# A nanobody against a Lactobacillus helix-turn-helix protein

A phenylalanine on a target helix lay at the centre of this site, with aliphatic side chains, an aspartate and an arginine around it. The target was a helix-turn-helix domain-containing protein from Lactobacillus, and the binder was a 121-residue nanobody.

Target sequence: MKIGQALKEERQKLGLTQEQMIKGIINKGHYSKIERGLESTSIDTLFRILLKHHIDISDFFNKVKDN

Starting nanobody: QVQLVESGGGSVQAGGSLRLSCAASGVIDRLLFMGWFRQAPGKQREFVAAIIWRSGRTYYADSVKGRFTITRDNAKNTMYLQMDSLKPEDTAVYYCNAIERDSSGNFRDYWGQGTQVTVSS

Computed backbone of the complex, before any changes:
């Protein structure tokens, strides 16, 4: 699974808008492109998003390792 | 492949300190981060701390922030978790974790064997 798809799935599980997912981290336009696989994200940005929403980092990367 | 070897667990009284170590070996040039997770009996595994391999930036769970410090020794490829002001709720098995992006672009995770930390009141 691609990083963008995995982020979208976690966001939808939590019932969050894109803006709520990334508030205070990056802008919504960037995040929308990341979810669609049109832009990459730094590992620092990814950690900030996952930690903000208490998403298990190891479980997340298990979802994306079969890319 | 990456191998992780943990050490430093044990028993202490509340308010005490422990230092965990995790030595990484093998092909480590593609590591994205290393971190610590913990699991208490009957609970889900939870994130404790991580260090981003390239930048050195650190992240902490709110429950340990200000008490735990993650560091790394680049010469030894070893990550440390200094645990100060320990509380009984810190009792758990602590796992070292590493994630890499391999040469094919796939993410791979690696886990240590776990080390028991017990904090008595």
């Amino acid at each position: 699974m691609k990083i963008g798809q995995a982020l979208k799935e976690e966001r939808q599980k939590l019932g969050l808008t894109q803006e709520q997912m990334i508030k205070g981290i990056i802008n919504k336009g960037h995040y929308s492109k990341i979810e669609r696989g049109l832009e990459s994200t730094s590992i620092d940005t990814l950690f900030r998003i996952l930690l903000k929403h208490h998403i298990d980092i190891s479980d997340f990367f298990n979802k994306v390792k079969d890319n | 492949q990456v191998q992780l070897v943990e050490s430093g667990g044990g028993s202490v009284q509340a308010g005490g300190s422990l230092r965990l170590s995790c030595a990484a070996s093998g092909v480590i040039d593609r590591l994205l981060f290393m971190g610590w997770f913990r699991q208490a009996p009957g609970k889900q595994r939870e994130f404790v701390a991580a260090i981003i391999w390239r930048s050195g930036r650190t992240y902490y769970a709110d429950s340990v922030k200000g008490r735990f410090t993650i560091t790394r020794d680049n010469a030894k490829n070893t990550m440390y978790l200094q645990m100060d002001s320990l509380k009984p709720e810190d009792t758990a098995v602590y796992y070292c974790n590493a994630i890499e992006r391999d040469s094919s672009g796939n993410f791979r995770d690696y886990w240590g064997q776990g080390t028991q930390v017990t904090v008595s009141s």

All structures and binding outcomes here were computed, and none was measured. Numbering runs sequentially along each chain, not by an antibody scheme. Each mutant was made from, and compared with, the best design at that point, called the baseline.

In the starting model, the binder's CDR1 and CDR2 surrounded target Phe47, while CDR3 reached target Phe61 and Lys65. The framework covered target Leu51, Ile57 and Ser58, and its Arg45 paired with target Asp56 and Asp59.

## CDR2 and CDR1 around target Phe47

As far as predicted binding went, I52W was detrimental. Binder Ile52 had rested against target Ile43 and Phe47, and with tryptophan the nanobody could not be placed reliably. The indole may have been too bulky for that space.

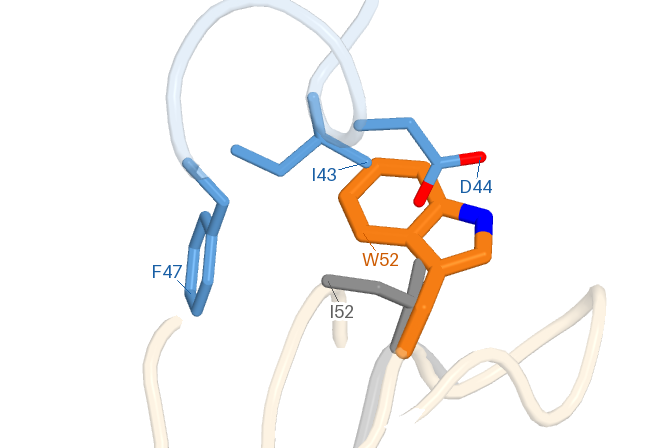
I52W is overlaid on the earlier design's pose, with the old side chain gray, the new one orange, and target Ile43, Asp44 and Phe47 blue. Dashes in these pictures mark polar contacts in a single prediction; only those that persist from model to model count as bonds in the text.

If R57M/Y59E/F107I was introduced, binding was expected to weaken. Binder Arg57 had sat near target Arg48, while binder Tyr59 had hydrogen-bonded to target Asp44 and lain against Phe47, Arg48 and Leu51. In CDR3, Phe107 had covered target Ile3, Phe61, Val64 and Lys65. No dependable complex emerged. Losing the aromatic rings, or bringing an acid near target Asp44, could have been responsible.

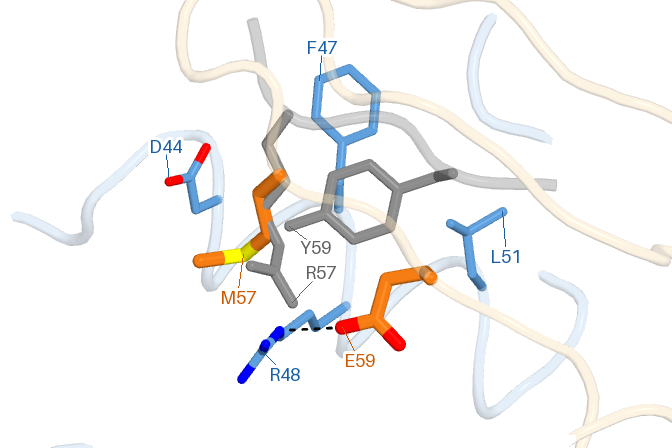
Y59E and R57M are shown with target Asp44, Phe47, Arg48 and Leu51.

With R57N, the binder was predicted to hold the target more firmly, and this mutant became the baseline. Asparagine removed the positive charge beside target Arg48 and settled against target Asp44 with a hydrogen bond. Binder Ser55 and Ile52 also gained contact with that aspartate, although binder Phe33 lost target Ile57. Both charge relief and better hydrogen bonding probably contributed.

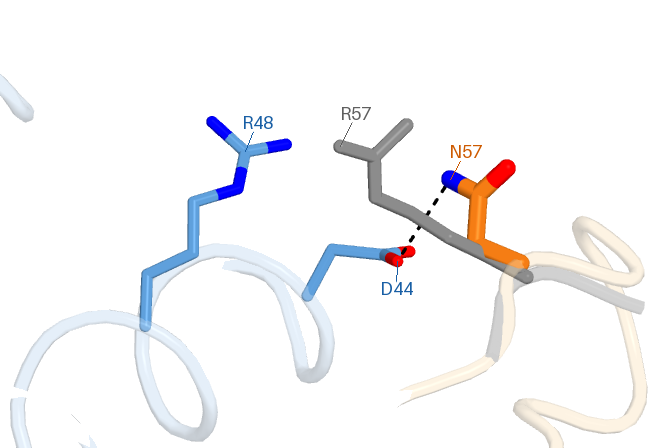
R57N is shown with target Asp44 and Arg48.

The F33I/N57R mutant was predicted to bind less avidly than the baseline. Binder Phe33 had spanned target Ile43, Phe47 and Phe61, and binder Asn57 had bonded to target Asp44. The mutant's placement was uncertain. Because N57R reversed the previous gain, the effect of F33I could not be separated.

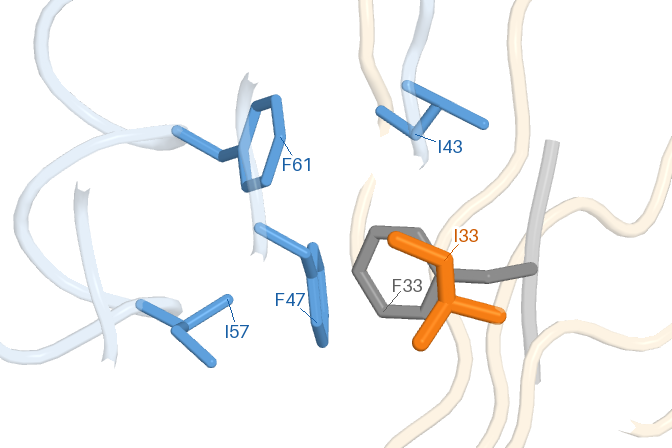
F33I is shown with target Ile43, Phe47, Ile57 and Phe61.

With D29F/F33I/N57R, the modelled association seemed to deteriorate. Binder Ile33 kept target Ile43 and Phe47 but fell short of Phe61. Binder Arg57 formed a salt bridge with target Asp44, yet again lay near target Arg48, and binder Ser55 lost its hydrogen bond. Binder position 29 made no lasting contact before or after, so the contacts did not explain why this mutant had a defined pose when the previous one had none.

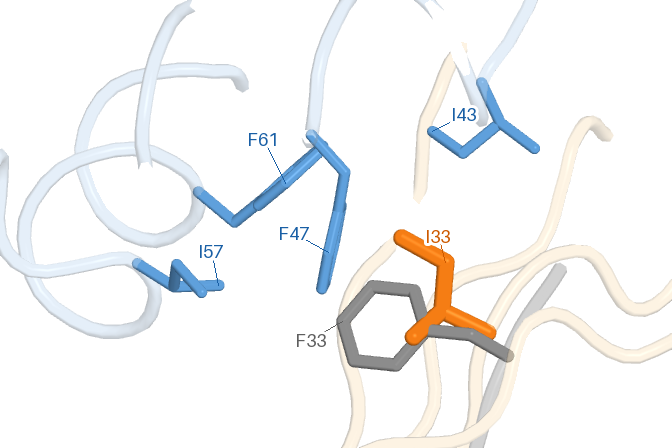
F33I is drawn among target Ile43, Phe47, Ile57 and Phe61.

## CDR2 along the helix from target Ile43 to Leu51

For predicted binding, I52K was strongly detrimental. Binder Ile52 had nestled against target Ile43, Asp44 and Phe47, and lysine left no credible docking. Although the aspartate offered a possible partner, a charge was probably costly on this largely nonpolar patch.

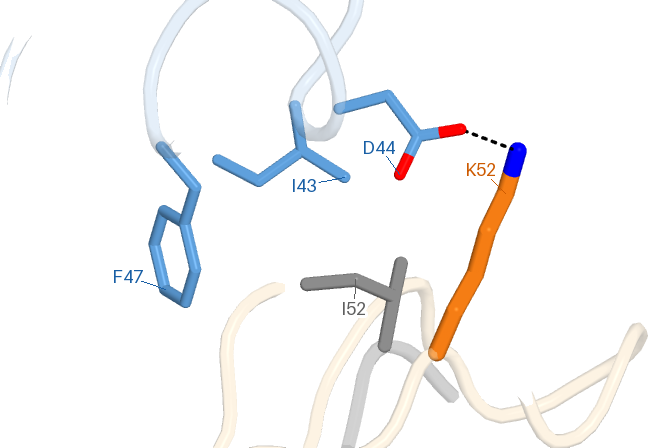
I52K is shown with target Ile43, Asp44 and Phe47.

If I52S was introduced instead, binding was expected to weaken. The complex was again poorly defined. Serine was presumably too small and polar to replace isoleucine against target Ile43 and Phe47.

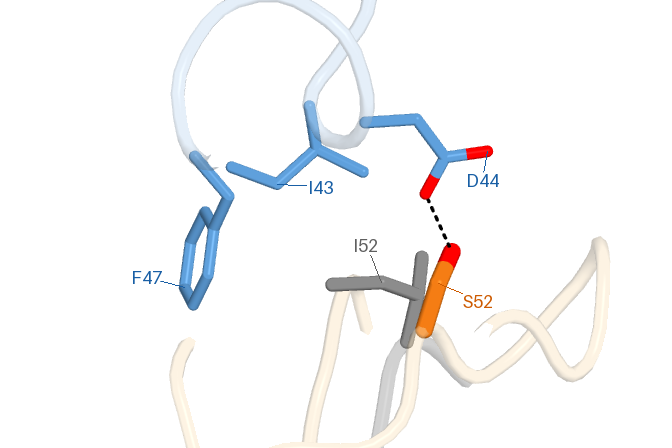
I52S is shown with target Ile43, Asp44 and Phe47.

With Y59N, the binder held the target less firmly in the prediction. Binder Tyr59 had combined a hydrogen bond to target Asp44 with broad contact across Phe47, Arg48 and Leu51, and without it the binding mode was unresolved. Asparagine can form hydrogen bonds, but it likely lacked the ring's reach and surface.

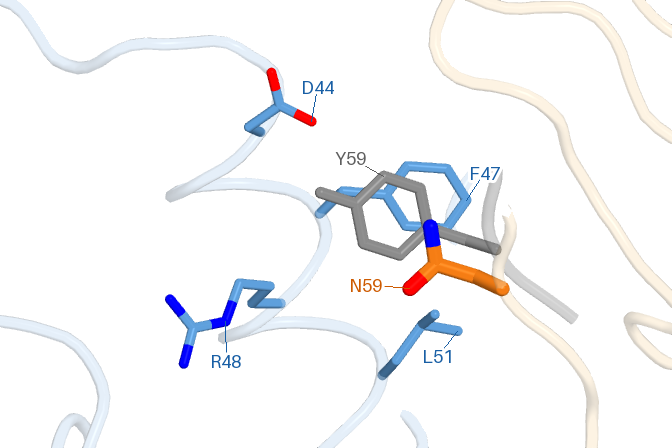
Y59N is shown with target Asp44, Phe47, Arg48 and Leu51.

The L32R/Y59N/D109N mutant was predicted to bind far less avidly than the baseline. Besides losing the tyrosine, it put a charge where binder Leu32 had touched target Ile43 and removed the acid that had paired binder Asp109 with target Lys65. No reliable arrangement remained, and either added replacement could have deepened the loss.

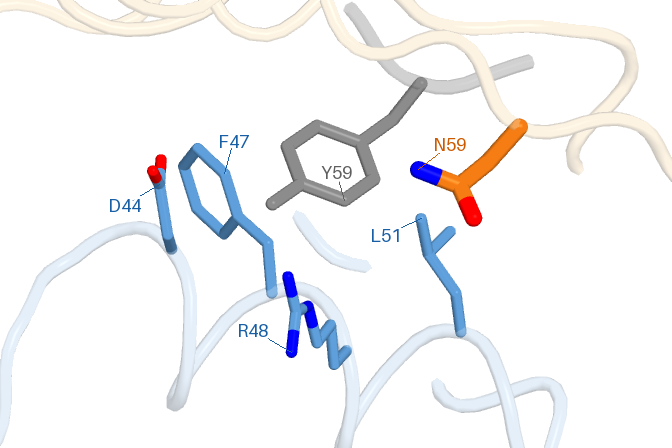
Y59N is drawn beside target Asp44, Phe47, Arg48 and Leu51.

With I52N, the computed association deteriorated sharply. Asparagine is close to isoleucine in size, yet the fit against target Ile43, Asp44 and Phe47 gave way to an uncertain pose. Taken together, the replacements at binder position 52 suggested a need for both moderate size and hydrophobicity.

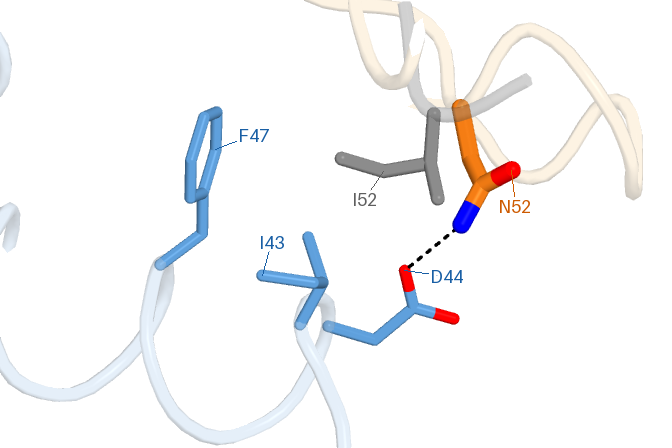
I52N is shown with target Ile43, Asp44 and Phe47.

## Target Asp44 and the patch around Phe61

As far as predicted binding went, F33Y/N57S/N106Q was neutral, and it was not carried forward. Binder Tyr33 kept the phenylalanine's partners and added target Ile57. Binder Ser57 preserved the hydrogen bond to target Asp44 but not the packing, while binder Gln106 only grazed target Lys65. Small gains and losses may have cancelled.

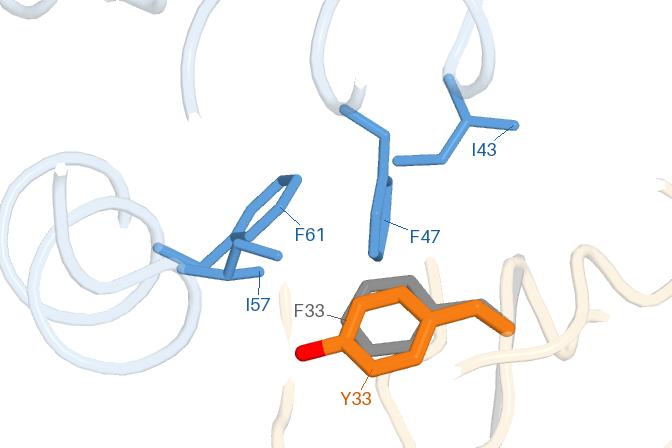
F33Y is shown with target Ile43, Phe47, Ile57 and Phe61.

If S55T/N57W/R108Q was introduced, binding was expected to weaken greatly. Binder Ser55 and Asn57 had both hydrogen-bonded to target Asp44, whereas binder Arg108 had merely brushed target Lys65. The mutant could not be positioned with confidence. Crowding of the aspartate by tryptophan was a plausible cause, though it was not isolated.

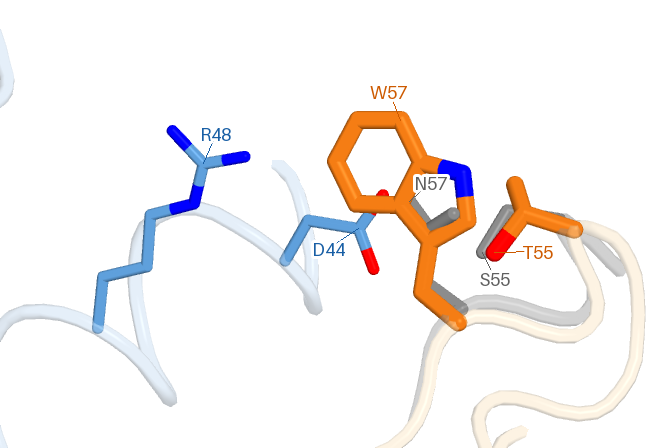
N57W and S55T are shown with target Asp44 and Arg48.

With I99L/F107Y, the binder was modelled as holding the target more firmly, and both replacements entered the baseline. Binder Leu99 met target Phe61 as isoleucine had. Binder Tyr107 kept target Ile3, Val64 and Lys65 but lost Phe61 in this model. No new contact explained the gain, which may have reflected a better fit of similar side chains.

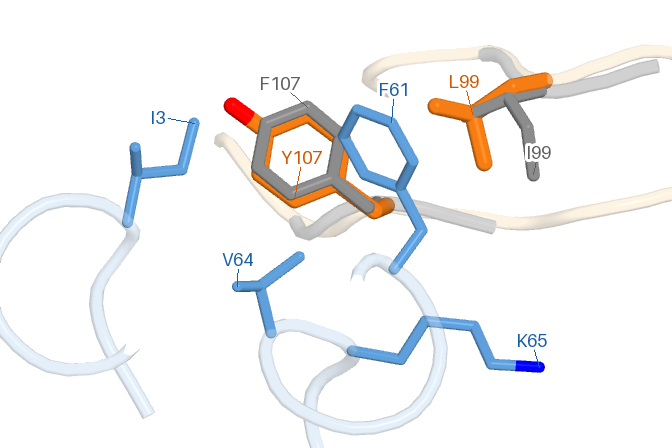
F107Y and I99L are shown with target Ile3, Phe61, Val64 and Lys65.

The N57D/Y59R/Y107L mutant was expected to bind much less avidly than the baseline. It placed an acid where binder Asn57 had bonded to target Asp44, and a base where binder Tyr59 had lain against target Arg48. It also removed the ring covering target Ile3 and Val64. No convincing complex formed, plausibly through a mix of charge repulsion and lost aromatic surface.

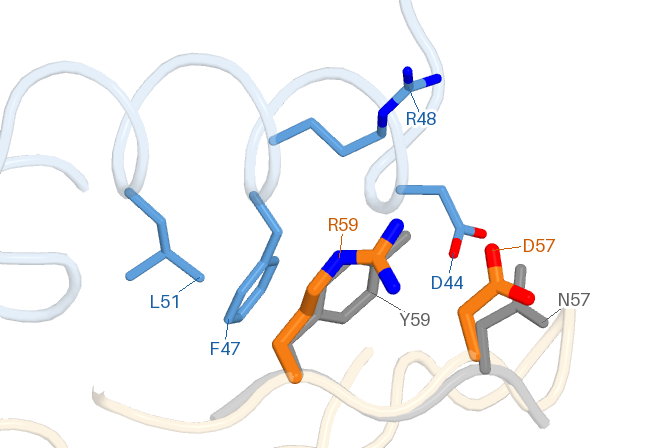
Y59R and N57D are overlaid on the earlier design's pose, with target Asp44, Phe47, Arg48 and Leu51.

## CDR3 and CDR1 along target Ile57 to Lys65

With D109Q, the predicted association seemed to improve, and the replacement was kept. Binder Asp109 had formed a salt bridge with target Lys65. Glutamine instead hydrogen-bonded to target Asn62 and to the side chain and backbone of Ser58, while lying against Phe61. In the framework, Trp111 gained contact with target Ser58 and Phe37 lost target Ile57. The longer, neutral amide apparently suited this helix better than the ion pair had.

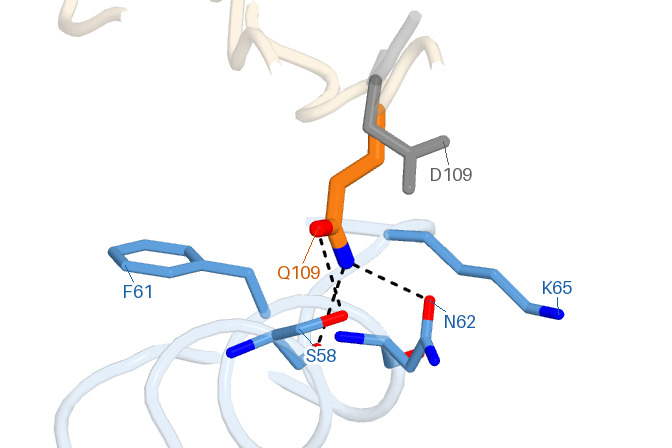
D109Q is shown with target Ser58, Phe61, Asn62 and Lys65.

For computed binding, F33Y/W53S/N106R was beneficial, and it became the baseline. Binder Tyr33 retained target Ile43, Phe47 and Ile57 but gave up Phe61. Binder position 53 had no persistent contact with either side chain. Binder Arg106 skimmed target Lys65 and Asn67, as asparagine had, and now also Asp66. Attraction to that acid might have helped, but the contacts did not clearly account for the gain.

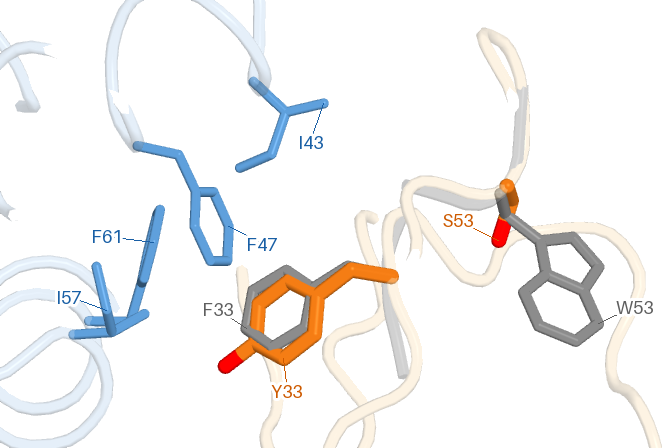
F33Y and W53S are shown with target Ile43, Phe47, Ile57 and Phe61.

If N57S/Y107F/Q109E was introduced, binding was predicted to weaken. Binder Ser57 still bonded to target Asp44 but no longer packed against it. Binder Phe107 touched target Ile3, Phe61 and Val64, as the baseline's tyrosine did by then. Binder Glu109 kept hydrogen bonds to target Ser58 and Asn62 and paired with Lys65, but lost the backbone bond and the Phe61 contact. The restored salt bridge apparently did not offset the combined losses.

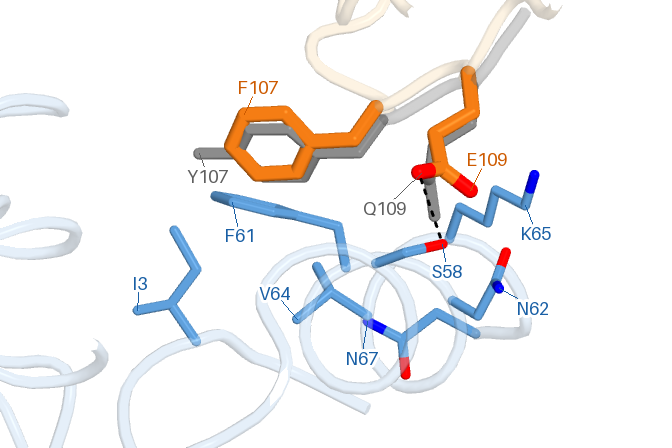
Y107F and Q109E are shown with target Ile3, Ser58, Phe61, Asn62, Val64 and Lys65.

## The whole interface

The best design carried F33Y/W53S/R57N/I99L/N106R/F107Y/D109Q. It was predicted to bind far better than the starting nanobody, and its interface was modelled with confidence.

Final nanobody: QVQLVESGGGSVQAGGSLRLSCAASGVIDRLLYMGWFRQAPGKQREFVAAIISRSGNTYYADSVKGRFTITRDNAKNTMYLQMDSLKPEDTAVYYCNALERDSSGRYRQYWGQGTQVTVSS

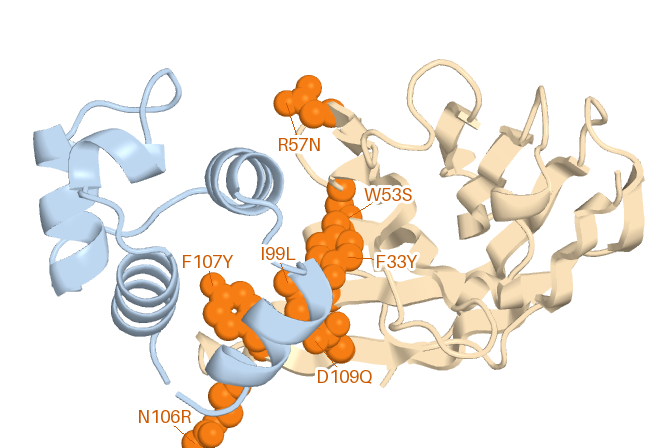
The final complex is shown with the target pale blue, the binder pale orange, and side chains that differ from the start as orange spheres.

The predictions favored a hydrophobic cover over target Ile43, Phe47 and Leu51. Binder Ile52 and Tyr59 had the clearest support, as a medium-sized aliphatic residue and a ring able to hydrogen-bond. Binder Leu32, Ala50, Phe47 and an aromatic residue at 33 completed that cover. Around target Phe61, the preferred binder pair was Leu99 and Tyr107. Framework Phe37, Arg45 and Trp111 met target Ser58 and Asp59, but were never varied.

At the polar edges, the models preferred neutral hydrogen-bonding side chains: binder Ser55 and Asn57 for target Asp44, and binder Gln109 for target Ser58 and Asn62. They disfavored bulky, charged or polar replacements at binder position 52, loss of the tyrosine at 59, and arginine at 57. Tryptophan or aspartate at 57 and aliphatic residues at 33 or 107 also fared poorly, though only in combinations. At binder positions 57 and 109, the predictions favored a well-placed amide over a salt bridge.